The target, a DUF35 domain-containing protein from Thermoprotei, or possibly one domain of it: MVRVQVCRRCGRINLPFKYRCKCGSREFDYIEMNIEGTLVATTKIFITPKGYPSPLLVGLVDAGNLKLLVRLEEEAPVGNVIEVVQADGGVLVGRPKKLVTDGS

The starting binder, a nanobody: EVQLVESGGGLVQPGGSLRLSCTTSTSLSNINIIGWYRQAPGKQRELVASISRADYPRYADSMKGRFTISRDNARNTVFLEMNNLTTEDTAVYYCNAIARSPRRGYGLYWGQGTQVTVSS

A model of the two together, with the target as the first chain:
């Protein structure tokens, strides 16, 4: 589950949170939602903040209407489906899902 | 799980009109935002139109004035009326929603898409 900001006027999803939506509204709802997307880029960071493993696996996840920068729990190839969750402290974590082969 | 089913796509001549429908398996009262994205071959998926729970429509700038999004709560259906179509509107059109399900809370859902082809 990820806590996201949704504009009450136009429905834009903001993460990180904004004081004012692109449409000009300052009225928001905050919801927790399940997010899955496609890994479109990945990298390793060897000099890491305190409390983070080294190397830190980072991925950019494209959920269509959201692009999220996440810490990957494990290496995954670009194109893999990633479940996004929010850990303690609001950190976005990506969990690679096992691909379901459908023969297409 | 929430299902979104698109219909109404097809072949139309330039200048023509189409009405797309997206029927949901849940009440529209469970949906925060629902709308349409499209993807043409070799292009990125782009927003076409969306409608919020507050009945606020949003349109991509290139579609403003030609497309109208609406919803029918009694039929759990969202419509996209597309007028004055051009070949540049040729794409697969996808329904997309942020919806609440009883088991999982809120999630992001996509339909399988419907093909719109504008050709003379």
């Amino acid at each position: 589950m990820v806590r996201v900001q949704v504009c009450r006027r136009c429905g834009r999803i903001n993460l990180p949170f904004k004081y004012r939506c692109k449409c000009g509204s300052r009225e928001f709802d905050y919801i927790e939602m399940n997010i899955e997307g496609t890994l479109v880029a990945t990298t390793k960071i060897f000099i890491t903040p305190k409390g983070y493993p080294s190397p830190l696996l980072v991925g950019l996840v494209d959920a269509g209407n959201l692009k999220l920068l996440v810490r990957l729990e494990e290496e995954a190839p670009v194109g893999n489906v990633i479940e996004v969750v929010q850990a303690d402290g609001g950190v976005l974590v990506g969990r690679p899902k096992k691909l379901v082969t459908d023969g297409s | 799980e929430v299902q979104l089913v698109e219909s109404g796509g097809g072949l139309v001549q330039p200048g023509g009109s189409l009405r797309l429908s997206c029927t949901t398996s849940t009440s529209l009262s469970n949906i925060n935002i629902i709308g349409w994205y499209r993807q043409a071959p070799g292009k990125q998926r782009e927003l076409v139109a969306s409608i919020s729970r507050a009945d606020y429509p949003r349109y991509a700038d290139s579609m403003k004035g030609r497309f109208t999004i609406s919803r029918d709560n009694a039929r759990n259906t969202v419509f996209l009326e597309m007028n004055n179509l051009t070949t540049e509107d040729t794409a697969v059109y996808y329904c997309n929603a942020i919806a609440r399900s009883p088991r999982r809370g809120y999630g992001l859902y996509w339909g399988q898409g419907t093909q719109v082809t504008v050709s003379s």

The target's site includes the strand residues Val6, Ile13, Ile31 and Met33, a stretch from Arg8 to Arg12, and loop residues such as Asn34 and Ala63. The binder meets it with its three variable loops, CDR1 to CDR3, and some framework. Numbering is sequential along each chain and follows no antibody scheme. No experiment stands behind these structures or binding outcomes; all are computed.

Does S52Y/L108D bind more tightly or more loosely than the starting binder?

Prediction: far more loosely. Originally, the binder's Ser52 in CDR2 hydrogen-bonds to the backbone of target Arg9 and touches Cys10, while its Leu108 in CDR3 rests on target Ala63. The variant has no reliable pose, so crowding by tyrosine and a misplaced charge on aspartate are only possible causes.

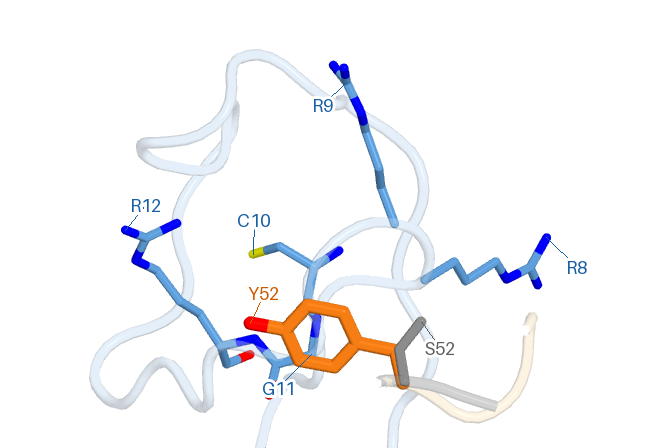
S52Y overlaid on the earlier pose near target Arg9 and Cys10, with the old side chain gray, the new orange and target residues blue. Here and below, any dashes link polar atoms that lie close in one sampled model; the description keeps to bonds found in a majority of the models.

Is the interaction likely to be reinforced by A54S/L108Q?

Prediction: no, severely undermined. The binder's Ala54 in CDR2 only grazes target Arg8, and Leu108 makes a nonpolar contact. Both swaps add polarity, and again no dependable pose emerges. Losing leucine is common to both variants so far, but neither isolates it.

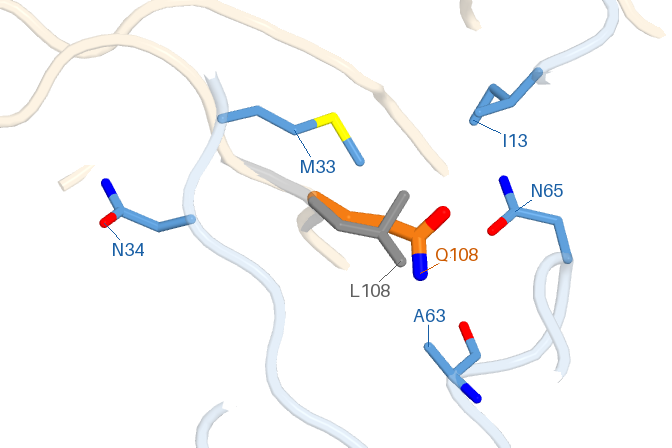
L108Q overlaid on the earlier pose near target Ile13, Met33 and Ala63.

Is S50D/S52D deleterious to binding?

Prediction: yes, deleterious. Both CDR2 serines lie by target Cys10, Ser50 only just reaching it. The new pose is uncertain, but two carboxylates may be hard to accommodate beside backbone and cysteine, even with target arginines nearby.

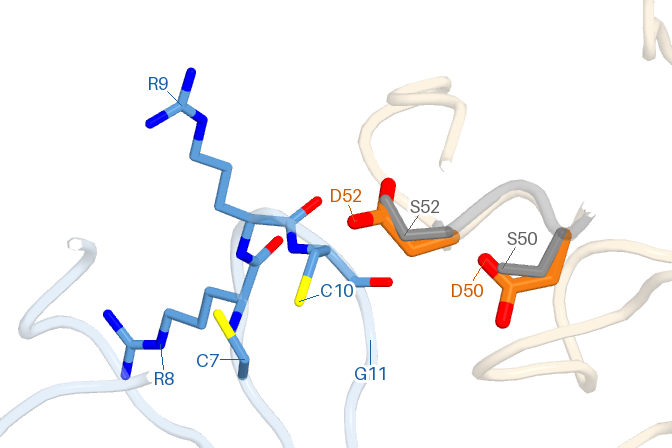
S50D/S52D overlaid on the earlier pose near target Arg9 and Cys10.

What is the call on R58E/I98F: keep, cut or indifferent?

Prediction: keep; binding improves. In CDR2, Glu58 replaces a like-charge encounter with target Arg12 by a salt bridge. In CDR3, Phe98 retains isoleucine's contacts with target Ile13 and Met33 and adds Val6, while binder Leu108 gains Met33. Charge pairing and fuller nonpolar packing could both contribute. This variant becomes the running best.

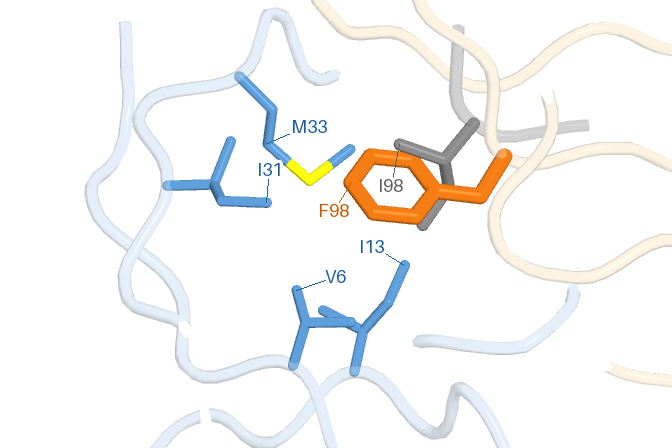
I98F among target Val6, Ile13, Ile31 and Met33.

Would F98W be a gain or a loss?

Prediction: a loss. Tryptophan keeps target Ile13 and Met33 but misses Val6. Binder Asn32 gains a hydrogen bond to target Gly11, yet Tyr106 loses its backbone pairing with target Asn34, and Leu108 leaves Met33. The larger ring seems to unsettle CDR3, so Phe98 stays.

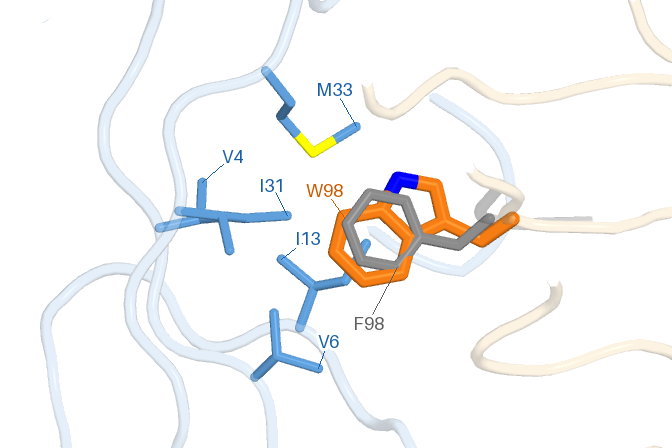
F98W among target Val6, Ile13, Ile31 and Met33.

Does S52Y alone bind more tightly or more loosely than the running best?

Prediction: more loosely. Tyrosine lies against target Arg12, giving up serine's hydrogen bond to Arg9 and contact with Cys10. The pose shifts, and binder Tyr56 loses target Cys23 as Leu108 gains Ile35. A small hydroxyl side chain apparently fits here better than a large ring.

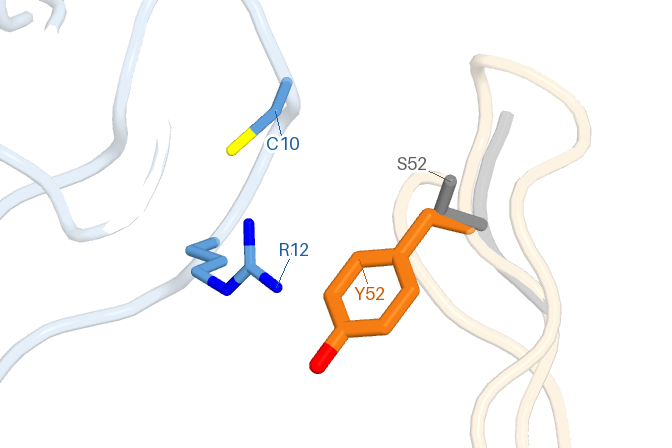
S52Y near target Cys10 and Arg12, with the old binder overlaid on the new pose.

Is the interaction likely to be reinforced by Y56N/G107S?

Prediction: no, likely undermined. The binder's Tyr56 in CDR2 covers target Arg9, Cys10 and Cys23, whereas asparagine merely brushes Arg12. Ser107 in CDR3, like glycine, hardly meets target Met33. The binder shifts and picks up contacts elsewhere, but its Ser52 and Arg104 lose their hydrogen bonds to target Arg9 and Asn34. The missing ring is a plausible, unisolated cause.

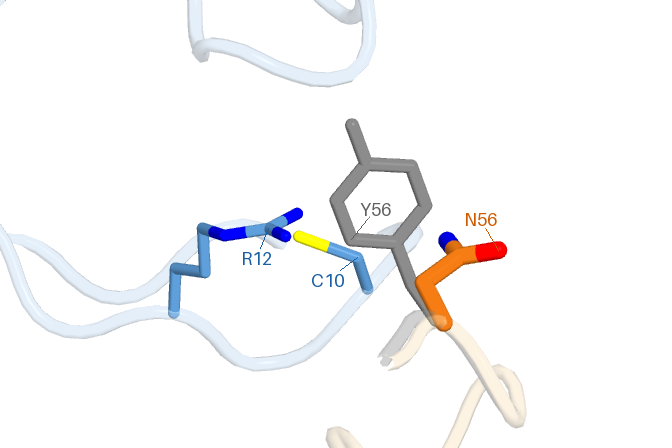
Y56N near target Cys10 and Arg12, with the old binder overlaid on the new pose.

Is G107F deleterious to binding?

Prediction: no, it is advantageous. Glycine only skims target Met33 and Asn34, but phenylalanine packs against Asn34, and binder Phe98 now also reaches target Ile31. The ring probably fills unused space, showing that a polar residue can offer a packing surface. Phe107 joins the running best.

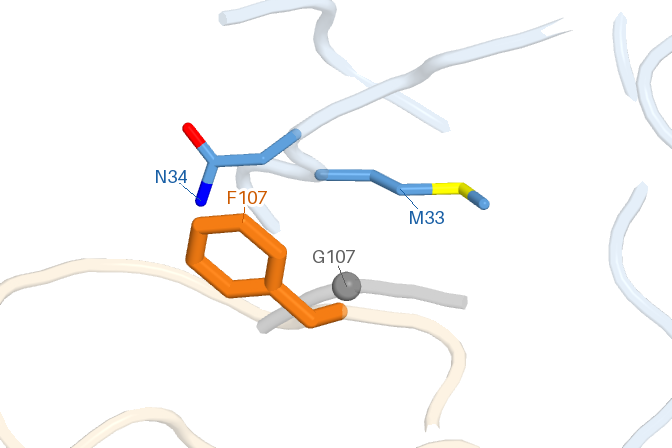
G107F beside target Met33 and Asn34.

What is the call on E58D/F107Y?

Prediction: indifferent; binding is about flat. The shorter Asp58 still forms a salt bridge with target Arg12, and Tyr107 still lies on target Asn34. Preserving the charge and the ring appears sufficient. The running best retains Glu58 and Phe107.

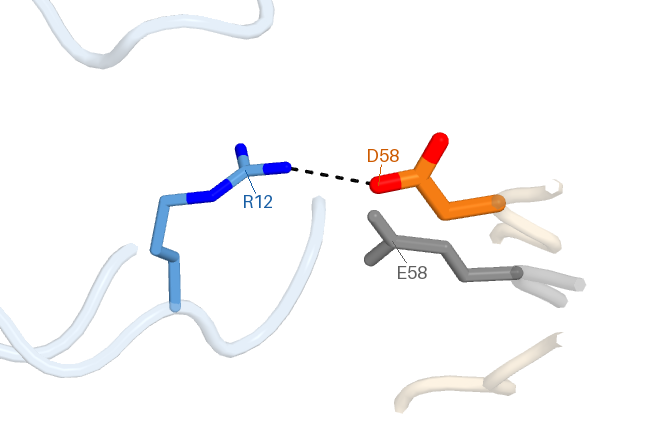
E58D beside target Arg12.

Would G105I/F107G be a gain or a loss?

Prediction: a loss. In CDR3, Ile105 packs against target Asn34, which Gly105 only grazes, while position 107 surrenders its packing there. Binder Arg104 also loses its backbone hydrogen bond to Asn34. Moving bulk along the loop seems a poor trade, though either swap could be responsible.

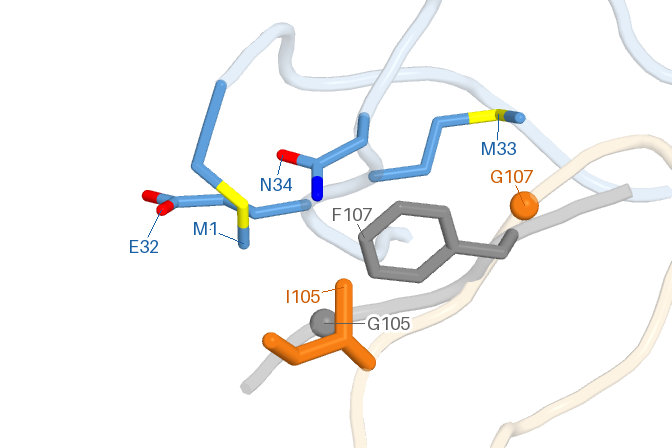
G105I/F107G near target Met1, Glu32, Met33 and Asn34.

Does Y56T bind more tightly or more loosely than the running best?

Prediction: more loosely. Tyrosine rests on target Arg9 and Cys10, whereas threonine makes no steady contact. Binder Ser52 and Ala54 lose their hold on Arg9, although framework Tyr37 gains a hydrogen bond to target Asn65. This single swap suggests that the ring helps seat its CDR2 neighbours.

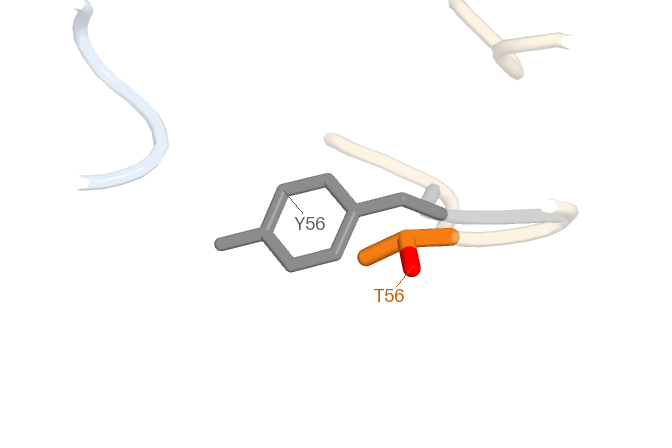
Y56T with the old binder overlaid on the new pose and no target residue close enough to draw.

Is the interaction likely to be reinforced by E58Y/F107H?

Prediction: no, severely undermined. Tyr58 lacks the charge that pairs with target Arg12, and His107 offers a smaller, more polar ring where phenylalanine meets target Asn34. With no trustworthy pose, the blame cannot be divided.

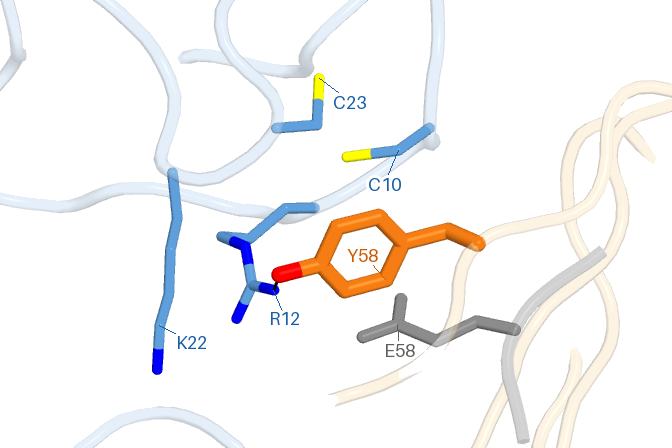
E58Y near target Cys10, Arg12, Lys22 and Cys23.

Is N32Q/I33V deleterious to binding?

Prediction: no, it is advantageous. In CDR1, Asn32 hydrogen-bonds to the backbone of target Gly11, while the longer Gln32 instead packs against target Val6. The smaller Val33 preserves isoleucine's contact with Gly11. Better coverage of the nonpolar patch may outweigh the lost bond, though neither swap is tested alone. Both enter the running best.

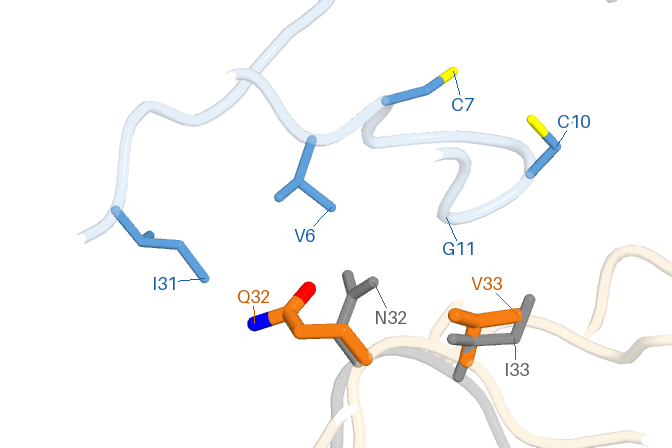
N32Q/I33V near target Val6, Cys10 and Gly11.

What is the call on Y56L/Y106F?

Prediction: cut; binding worsens sharply. Leu56 still touches target Arg9 and Cys10. Phe106 in CDR3 keeps tyrosine's contact with target Ile31 and its backbone hydrogen bonds to Glu32 and Asn34. These unchanged contacts do not explain the drop.

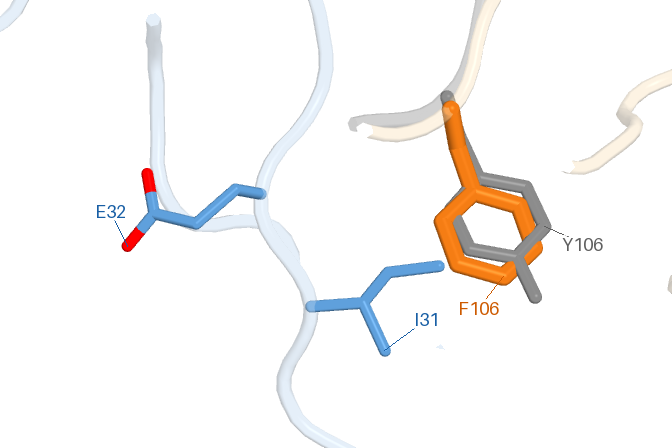
Y106F beside target Ile31 and Glu32.

Would F98I/F107G be a gain or a loss?

Prediction: a large loss. Both swaps restore starting residues. Ile98 holds target Ile13 and Met33 but no longer reaches Val6 or Ile31, and Gly107 forfeits the ring's packing on target Asn34 and Glu36. Together, the two phenylalanines appear to supply much of CDR3's grip.

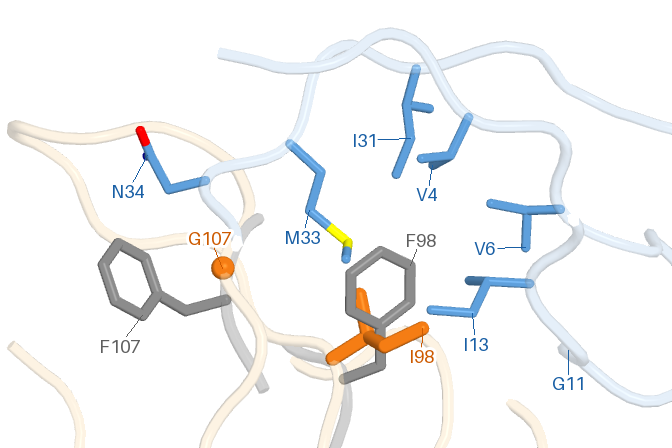
F98I/F107G near target Val6, Ile13, Ile31, Met33 and Asn34.

Does G105I alone bind more tightly or more loosely than the running best?

Prediction: more loosely. Isoleucine packs on target Asn34, where glycine only skims Met1, Glu32 and Asn34. Yet binder Arg104 again loses its backbone hydrogen bond to Asn34, now with Phe107 present. Glycine may allow a loop shape that a branched side chain disfavors.

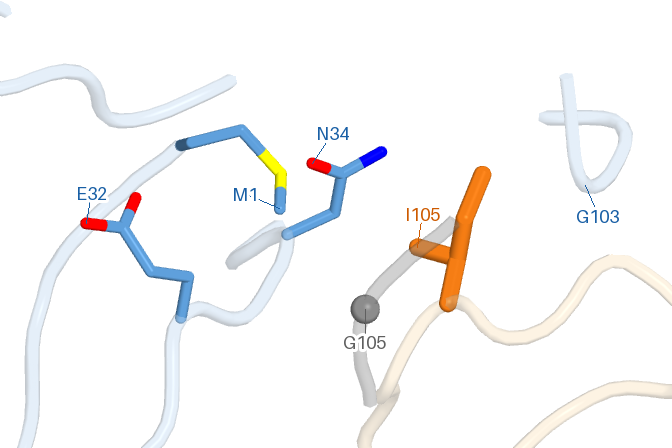
G105I near target Met1, Glu32 and Asn34.

The best design overall carries N32Q/I33V/R58E/I98F/G107F. It is predicted to bind far better than the start, with moderate confidence in its modelled interface.

Its sequence: EVQLVESGGGLVQPGGSLRLSCTTSTSLSNIQVIGWYRQAPGKQRELVASISRADYPEYADSMKGRFTISRDNARNTVFLEMNNLTTEDTAVYYCNAFARSPRRGYFLYWGQGTQVTVSS

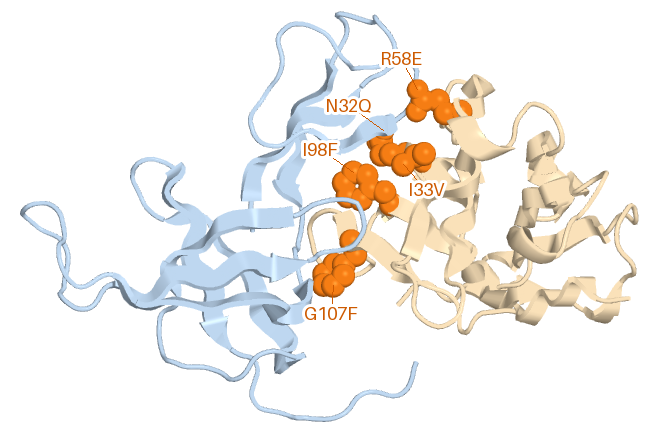
The final complex, with the target pale blue, the binder pale orange and side chains that differ from the start as orange spheres.

The predictions favor a binder that covers the target's nonpolar patch of Val6, Ile13, Ile31 and Met33. Binder Phe98 spans it, flanked by Leu108 and Gln32, with Val33 against target Gly11. Along the target's Glu32 to Glu36, they favor backbone hydrogen bonds from binder Arg104 and Tyr106, a flexible Gly105, and an aromatic ring at 107, phenylalanine or probably tyrosine. Around target Arg9 to Arg12, they favor a small hydrogen-bonding Ser52, the broad ring of Tyr56 and an acidic residue at 58.

On the binder, the predictions argue against tryptophan at 98, tyrosine at 52, isoleucine at 105, threonine at 56 and a return to glycine at 107. Paired swaps also suggest, less firmly, avoiding aspartates at 50 and 52, polar residues at 108, loss of the acid at 58, and replacing Tyr56 and Tyr106 together.